Biochemist: What surface does the binder cover on this copper-binding protein from Rhodoferax sp.?

The target: MKQAKPMLAATAIALSSLFSSSVLAQMPPAPHTMEMPVQPGLTDGEVRKVDKETGKVTIRHGEIKHLEMPPMTMVFVTKDKSMLDQVKAGDKVRFMTIHENGQMIVTDLQQIK

The starting binder: MSENEREFFLDNMRELVRFYREGDPKVDFERYFEWLVDFITRQNGGSPEIAEFFYRQLELYLN

Predicted structure:
Amino acid sequence: MKQAKPMLAATAIALSSLFSSSVLAQMPPAPHTMEMPVQPGLTDGEVRKVDKETGKVTIRHGEIKHLEMPPMTMVFVTKDKSMLDQVKAGDKVRFMTIHENGQMIVTDLQQIK
Amino acid sequence: MSENEREFFLDNMRELVRFYREGDPKVDFERYFEWLVDFITRQNGGSPEIAEFFYRQLELYLN
């Protein structure tokens, strides 16, 4: 059922030939990808919507590396509803999130005004 | 699929549909929806029934 994805088919072909060409791949040349220090999990974003009654906040955020999450807009649940008392749509924020029990939980939230 | 995961997905689907209806050109609706479905499906053992449920919800929202 994967023949309908020509772009992925090209990737799949590369995957197959990768095993064929792995005679020299005892370690990938991955060290040159990026040597930036891993950030401690803080992510920049812009608040799109706040629901103080449920403690949920919608944030358009940059990449969240520890979750392998690309830049996107997502609904998060705050650890404490009071985190949202001074937050409104349009605010720029920096936050820490974890994935636990099927929820994306914001554990730290900082406004950057 | 847990109740928390279903709520998480539905919350995000509502926001993505809202952005789509508003015509936000910077929201890649299909990419974000596919990421959400894949993420939840992987958390539930790769069940295709879960993915099919969420794609059906998408069709209902888009008419």

Structural biologist: Mostly strands and loops, with exposed methionines beside a cluster of lysines and arginines. Every structure and outcome here is computed, with no affinity measured.

Biochemist: Take tyrosine in place of the binder's Phe8 and lysine in place of Glu15, both in its first helix.

Structural biologist: Phe8 rests on target Met74 and Met104; Glu15 pairs with target Lys49 and touches Val75. This candidate scores below the start, which remains the baseline. It docks differently, both new residues only grazing target Asn101. Charge reversal or the added hydroxyl could be responsible.

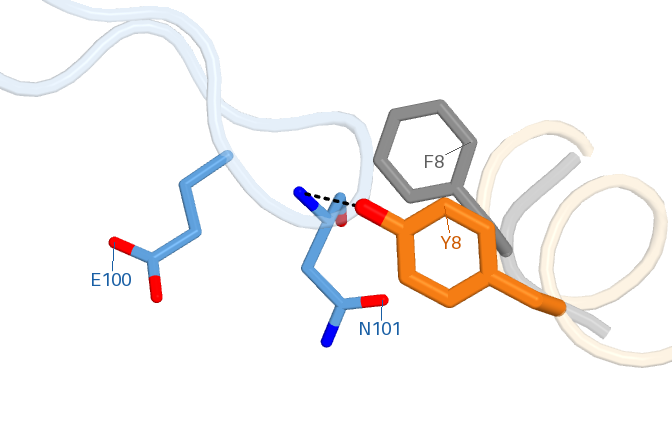
Tyrosine in place of Phe8 near target Glu100 and Asn101, with the old side chain gray, the new orange and target residues blue. Only one of the repeated predictions is pictured each time, with dashes for its possible hydrogen bonds; the text counts only contacts that most of the models share.

Biochemist: Isoleucine in place of Glu5, and glutamine in place of Glu15?

Structural biologist: Glu5 touches target Gly102, and Glu15 holds that salt bridge. Predicted affinity falls. No reliable pose emerges, so blaming the lost charge pair is only a guess.

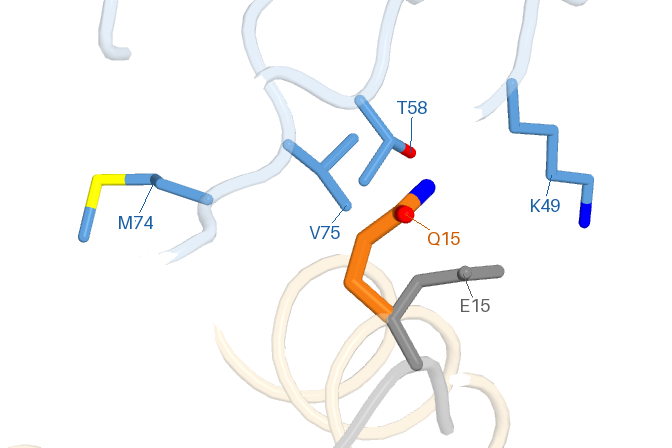
Glutamine in place of Glu15, overlaid on the earlier pose by target Lys49 and Val75.

Biochemist: Tryptophan in place of Tyr32, in the second helix?

Structural biologist: Tyr32 lies against target Met72 and hydrogen-bonds to the Pro71 backbone. The score is about level, so the baseline stays. Tryptophan keeps only the Met72 contact, suggesting that bond is dispensable.

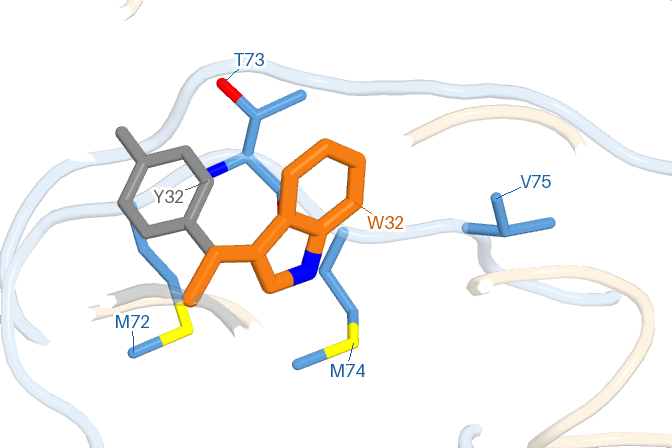
Tryptophan in place of Tyr32, beside target Met72 and Thr73.

Biochemist: And aspartate in place of Tyr32?

Structural biologist: Giving up the same ring is predicted to boost binding greatly, and this becomes the baseline. Asp32 still touches target Met72 and hydrogen-bonds to the Thr73 backbone, while binder Lys26 reaches target Arg60. A short acceptor probably suits this strand's exposed backbone better than either ring.

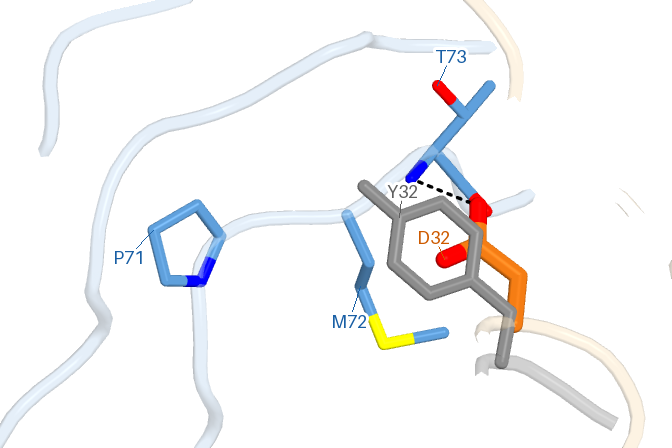
Aspartate in place of Tyr32, with target Pro71, Met72 and Thr73.

Biochemist: Glutamate in place of Phe8, with methionine in place of Arg31?

Structural biologist: Phe8 covers the two target methionines; Arg31 merely brushes target Pro71 and Met72. The candidate scores far below the baseline and has no dependable pose. Burying a charge against methionines is plausibly costly, though neither change is isolated.

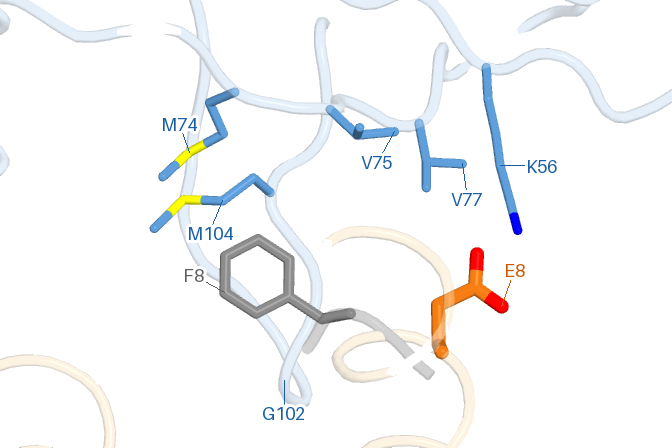
Glutamate in place of Phe8, overlaid on the earlier pose by target Met74 and Met104.

Biochemist: Tryptophan in place of Phe39, and leucine in place of Phe54?

Structural biologist: Phe39 meets target His99 and Met104; Phe54, in the third helix, has no lasting target contact. The pair is expected to enhance affinity, and both changes carry forward. Trp39 keeps the same partners, Leu54 stays off the interface, and binder Gln43 loses His99. The larger ring may cover the patch better, but the credit cannot be divided.

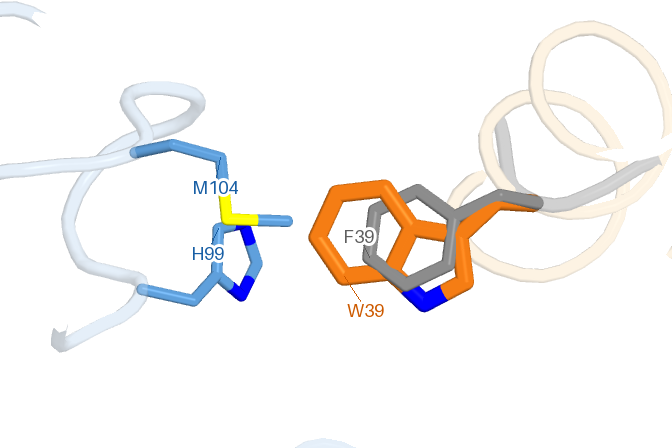
Tryptophan in place of Phe39, with target His99 and Met104.

Biochemist: Histidine in place of the loop residue Val27, and glutamine in place of Trp39?

Structural biologist: Val27 skims target Thr73, while Trp39 sits on His99 and Met104. Predicted affinity falls steeply. The binder shifts, and although His27 hydrogen-bonds to Thr73, Asp32 loses its backbone bond there. Gln39 hardly reaches its partners, so lost aromatic packing is a likely contributor.

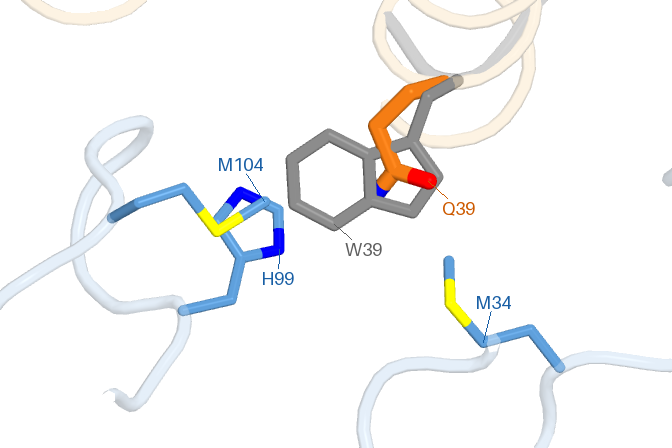
Glutamine in place of Trp39, near target His99 and Met104.

Biochemist: Aspartate in place of Glu7, plus lysine in place of Glu15?

Structural biologist: These glutamates form salt bridges with target Lys56 and Lys49, respectively. The result is far inferior by the score. Asp7 seems too short to reach, and Lys15 still touches target Lys49 and Val75 but brings a like charge. Both bridges disappear, probably explaining the drop.

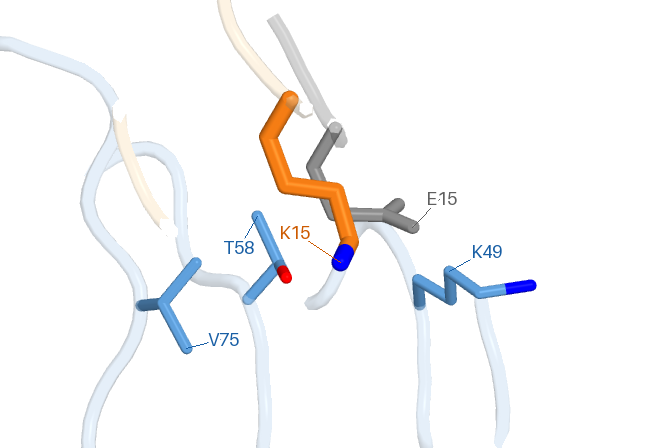
Lysine in place of Glu15, with target Lys49, Thr58 and Val75.

Biochemist: Arginine in place of Glu5, and alanine in place of Phe8?

Structural biologist: Glu5 now only grazes target Gly102; Phe8 still lies on Met74 and Met104. This is predicted to diminish binding sharply. In a shifted pose, Arg5 leans on Gly102 and Ala8 scarcely meets it. A methyl group presumably cannot cover the methionines as the ring does.

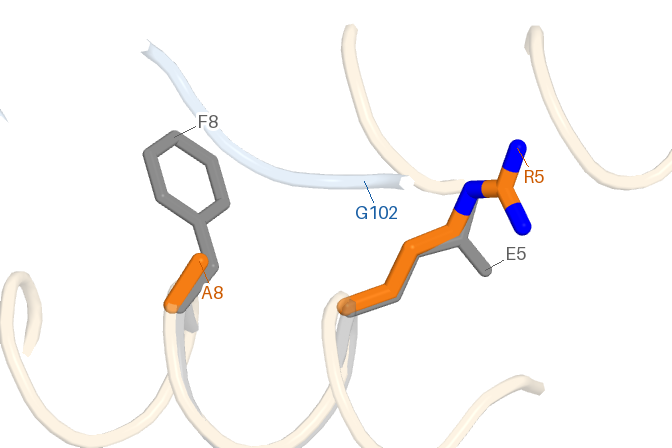
Alanine in place of Phe8 and arginine in place of Glu5, near target Gly102.

Biochemist: Glutamate in place of Asn12, with asparagine in place of Leu16?

Structural biologist: Asn12 touches target Val75 and hydrogen-bonds to its backbone; Leu16 just brushes target Thr73. Together they are expected to reduce affinity greatly. Glu12 keeps the bond and adds target Met74, and Asn16 remains marginal. Charge beside a methionine, or a weakened binder core, might explain it.

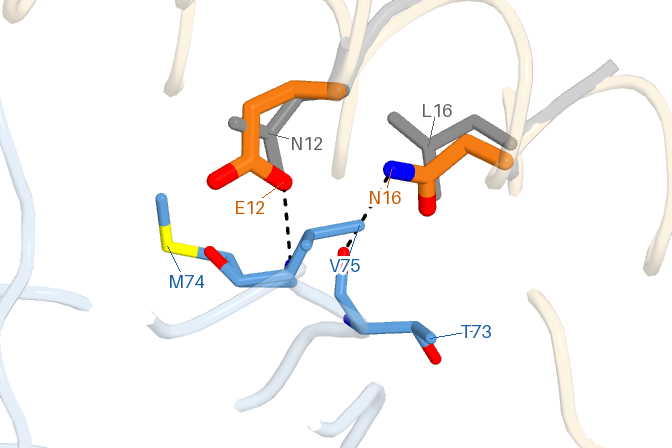
Glutamate in place of Asn12 and asparagine in place of Leu16, along target Thr73, Met74 and Val75.

Biochemist: Just isoleucine in place of Asn12?

Structural biologist: Asn12 again starts with its bond to target Val75. The candidate scores far below the baseline. Ile12 contacts target Met74 and Val75 but cannot make that hydrogen bond, which packing apparently does not replace.

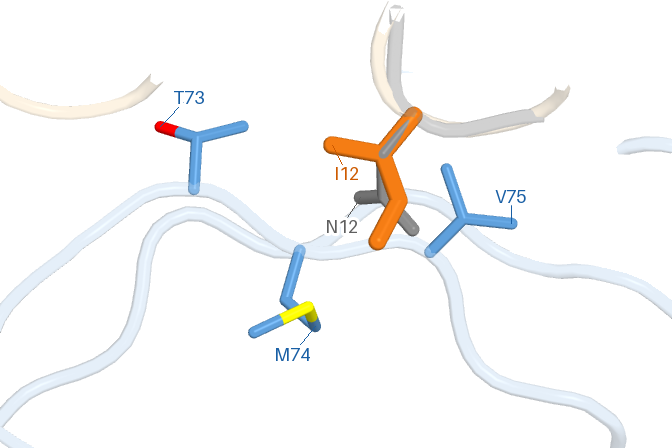
Isoleucine in place of Asn12, with target Met74 and Val75.

Biochemist: Serine in place of Asn12, and arginine in place of Trp35?

Structural biologist: Asn12 holds the same backbone, and Trp35 spreads across target Met69, Pro70, Met72 and Met74. Predicted affinity rises, giving a new baseline. Ser12 preserves the Val75 bond and touches Met74. Arg35 lies along Pro70 and Met72 and bonds to the target's Pro71 backbone, which binder Arg31 releases. Binder Lys26 also pairs with target Glu46. These polar contacts may outweigh the lost ring.

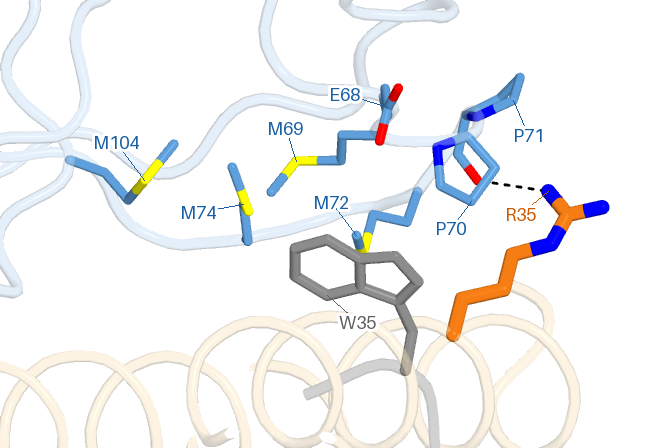
Arginine in place of Trp35, with target Pro70, Pro71 and Met72.

Biochemist: Alanine in place of Ser12, and leucine in place of Arg18?

Structural biologist: Ser12 bonds to target Val75, while Arg18 sits near the like charge of target Lys49. The pair is predicted to diminish binding substantially. Both new residues barely reach the target, and binder Trp39 loses Met104. Losing the hydroxyl is the likelier cause, echoing the isoleucine result.

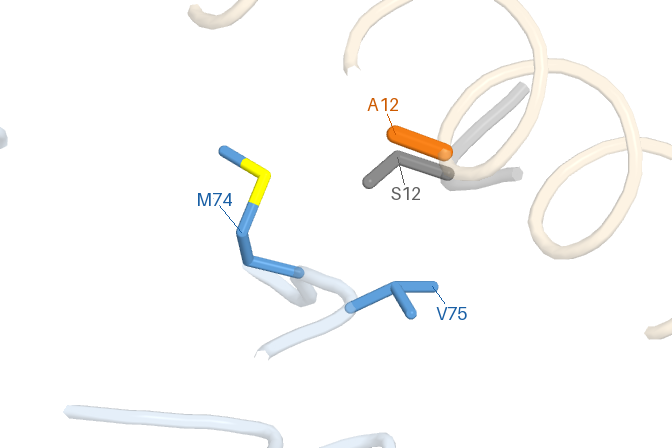
Alanine in place of Ser12, with target Met74 and Val75.

Biochemist: Aspartate in place of Leu16, and tyrosine in place of Phe19?

Structural biologist: Leu16 skims target Thr73; Phe19 rests on target Arg48, Thr58 and Thr73. By the score, this is much inferior. Tyr19 loses Thr73, Asp16 remains peripheral, and binder Glu7 loses its salt bridge. Replacing leucine with a charge may unsettle the helix, though tyrosine could share the blame.

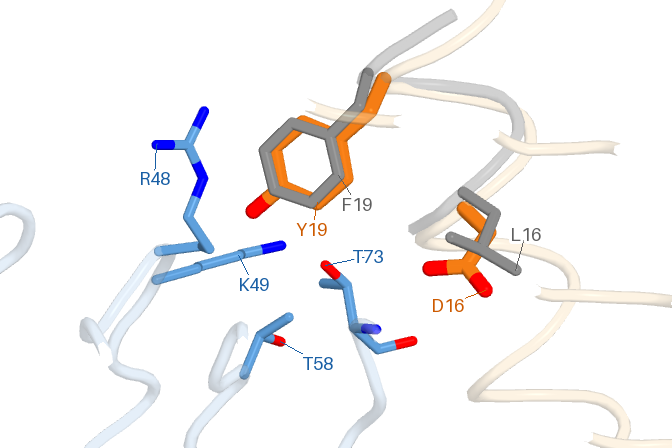
Tyrosine in place of Phe19 and aspartate in place of Leu16, near target Arg48, Thr58 and Thr73.

Biochemist: Leucine in place of Asp24, in the loop?

Structural biologist: Asp24 forms a salt bridge with target Arg48. The change is expected to reduce affinity. Leu24 finds no stable partner, and binder Lys26 loses target Glu46, so the aspartate probably anchors this loop.

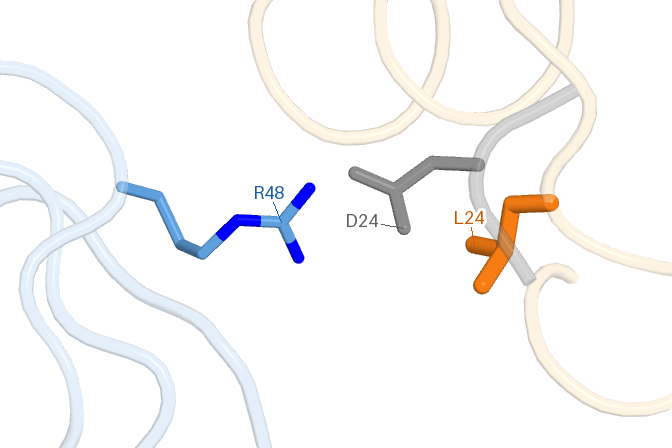
Leucine in place of Asp24, near target Arg48.

Biochemist: Threonine in place of Asp11, with isoleucine in place of Val27?

Structural biologist: Asp11 pairs with target Lys56 and touches Val75; Val27 grazes target Arg60 and Thr73. Predicted affinity is essentially unchanged, and the baseline stands. Thr11 keeps only Val75, while Ile27 settles against Thr73. Either that salt bridge matters little or the added packing compensates.

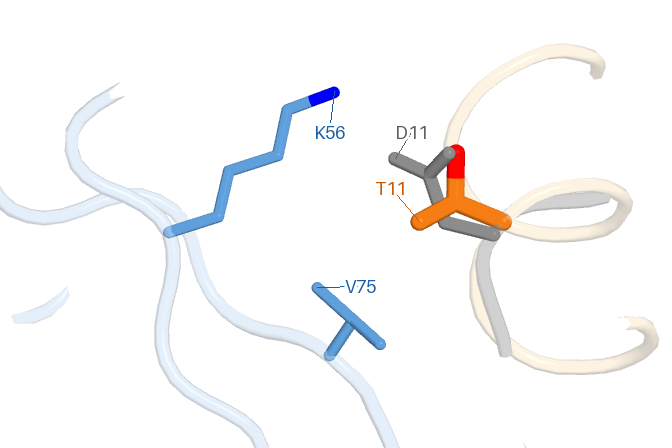
Threonine in place of Asp11, with target Lys56 and Val75.

Biochemist: Tryptophan back in place of Arg35?

Structural biologist: Arg35 touches target Pro70 and Met72 and bonds to the Pro71 backbone. The reversal scores far below the baseline. Trp35 contacts only Pro70, and binder Asp32 loses a hydrogen bond to target Thr73. This isolates arginine's advantage, at least alongside Ser12, probably through its backbone bond and its support of Asp32.

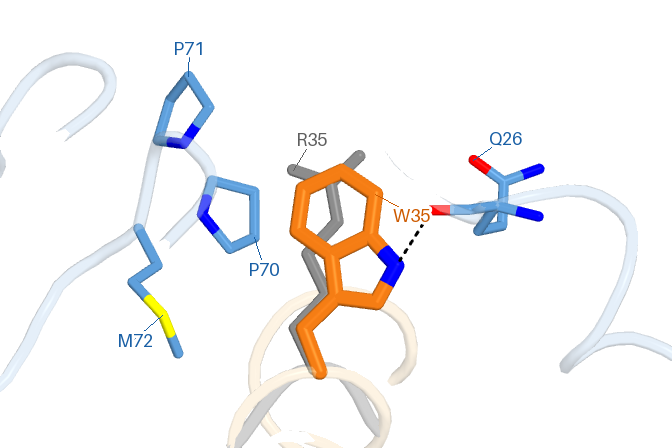
Tryptophan in place of Arg35, near target Pro70, Pro71 and Met72.

Biochemist: Which design is best overall?

Structural biologist: The one carrying Ser12, Asp32, Arg35, Trp39 and Leu54. It scores far above the start, with a confidently predicted interface.

Its sequence: MSENEREFFLDSMRELVRFYREGDPKVDFERDFERLVDWITRQNGGSPEIAEFLYRQLELYLN

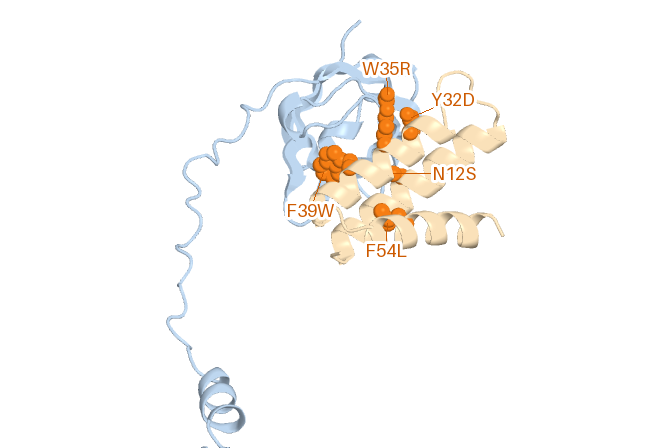
The final complex, target pale blue and binder pale orange, with side chains differing from the start as orange spheres.

Biochemist: So what does this target want?

Structural biologist: The predictions favor polar side chains that meet its exposed backbone: binder Ser12 at Val75, Asp32 at Thr73 and Arg35 at Pro71. They also favor aromatic cover, with binder Phe8 on target Met74 and Met104, Trp39 on His99 and Met104, and Phe19 by Arg48, though those positions change only in pairs. Acids at binder positions 7, 15 and 24 complement target Lys56, Lys49 and Arg48, with the clearest evidence at 24.

They argue against nonpolar residues at 12 or 24 and bulky rings at 32 or 35. Less certainly, avoid lysine at 15, polar residues at 16, and removing the rings at 8 or 39.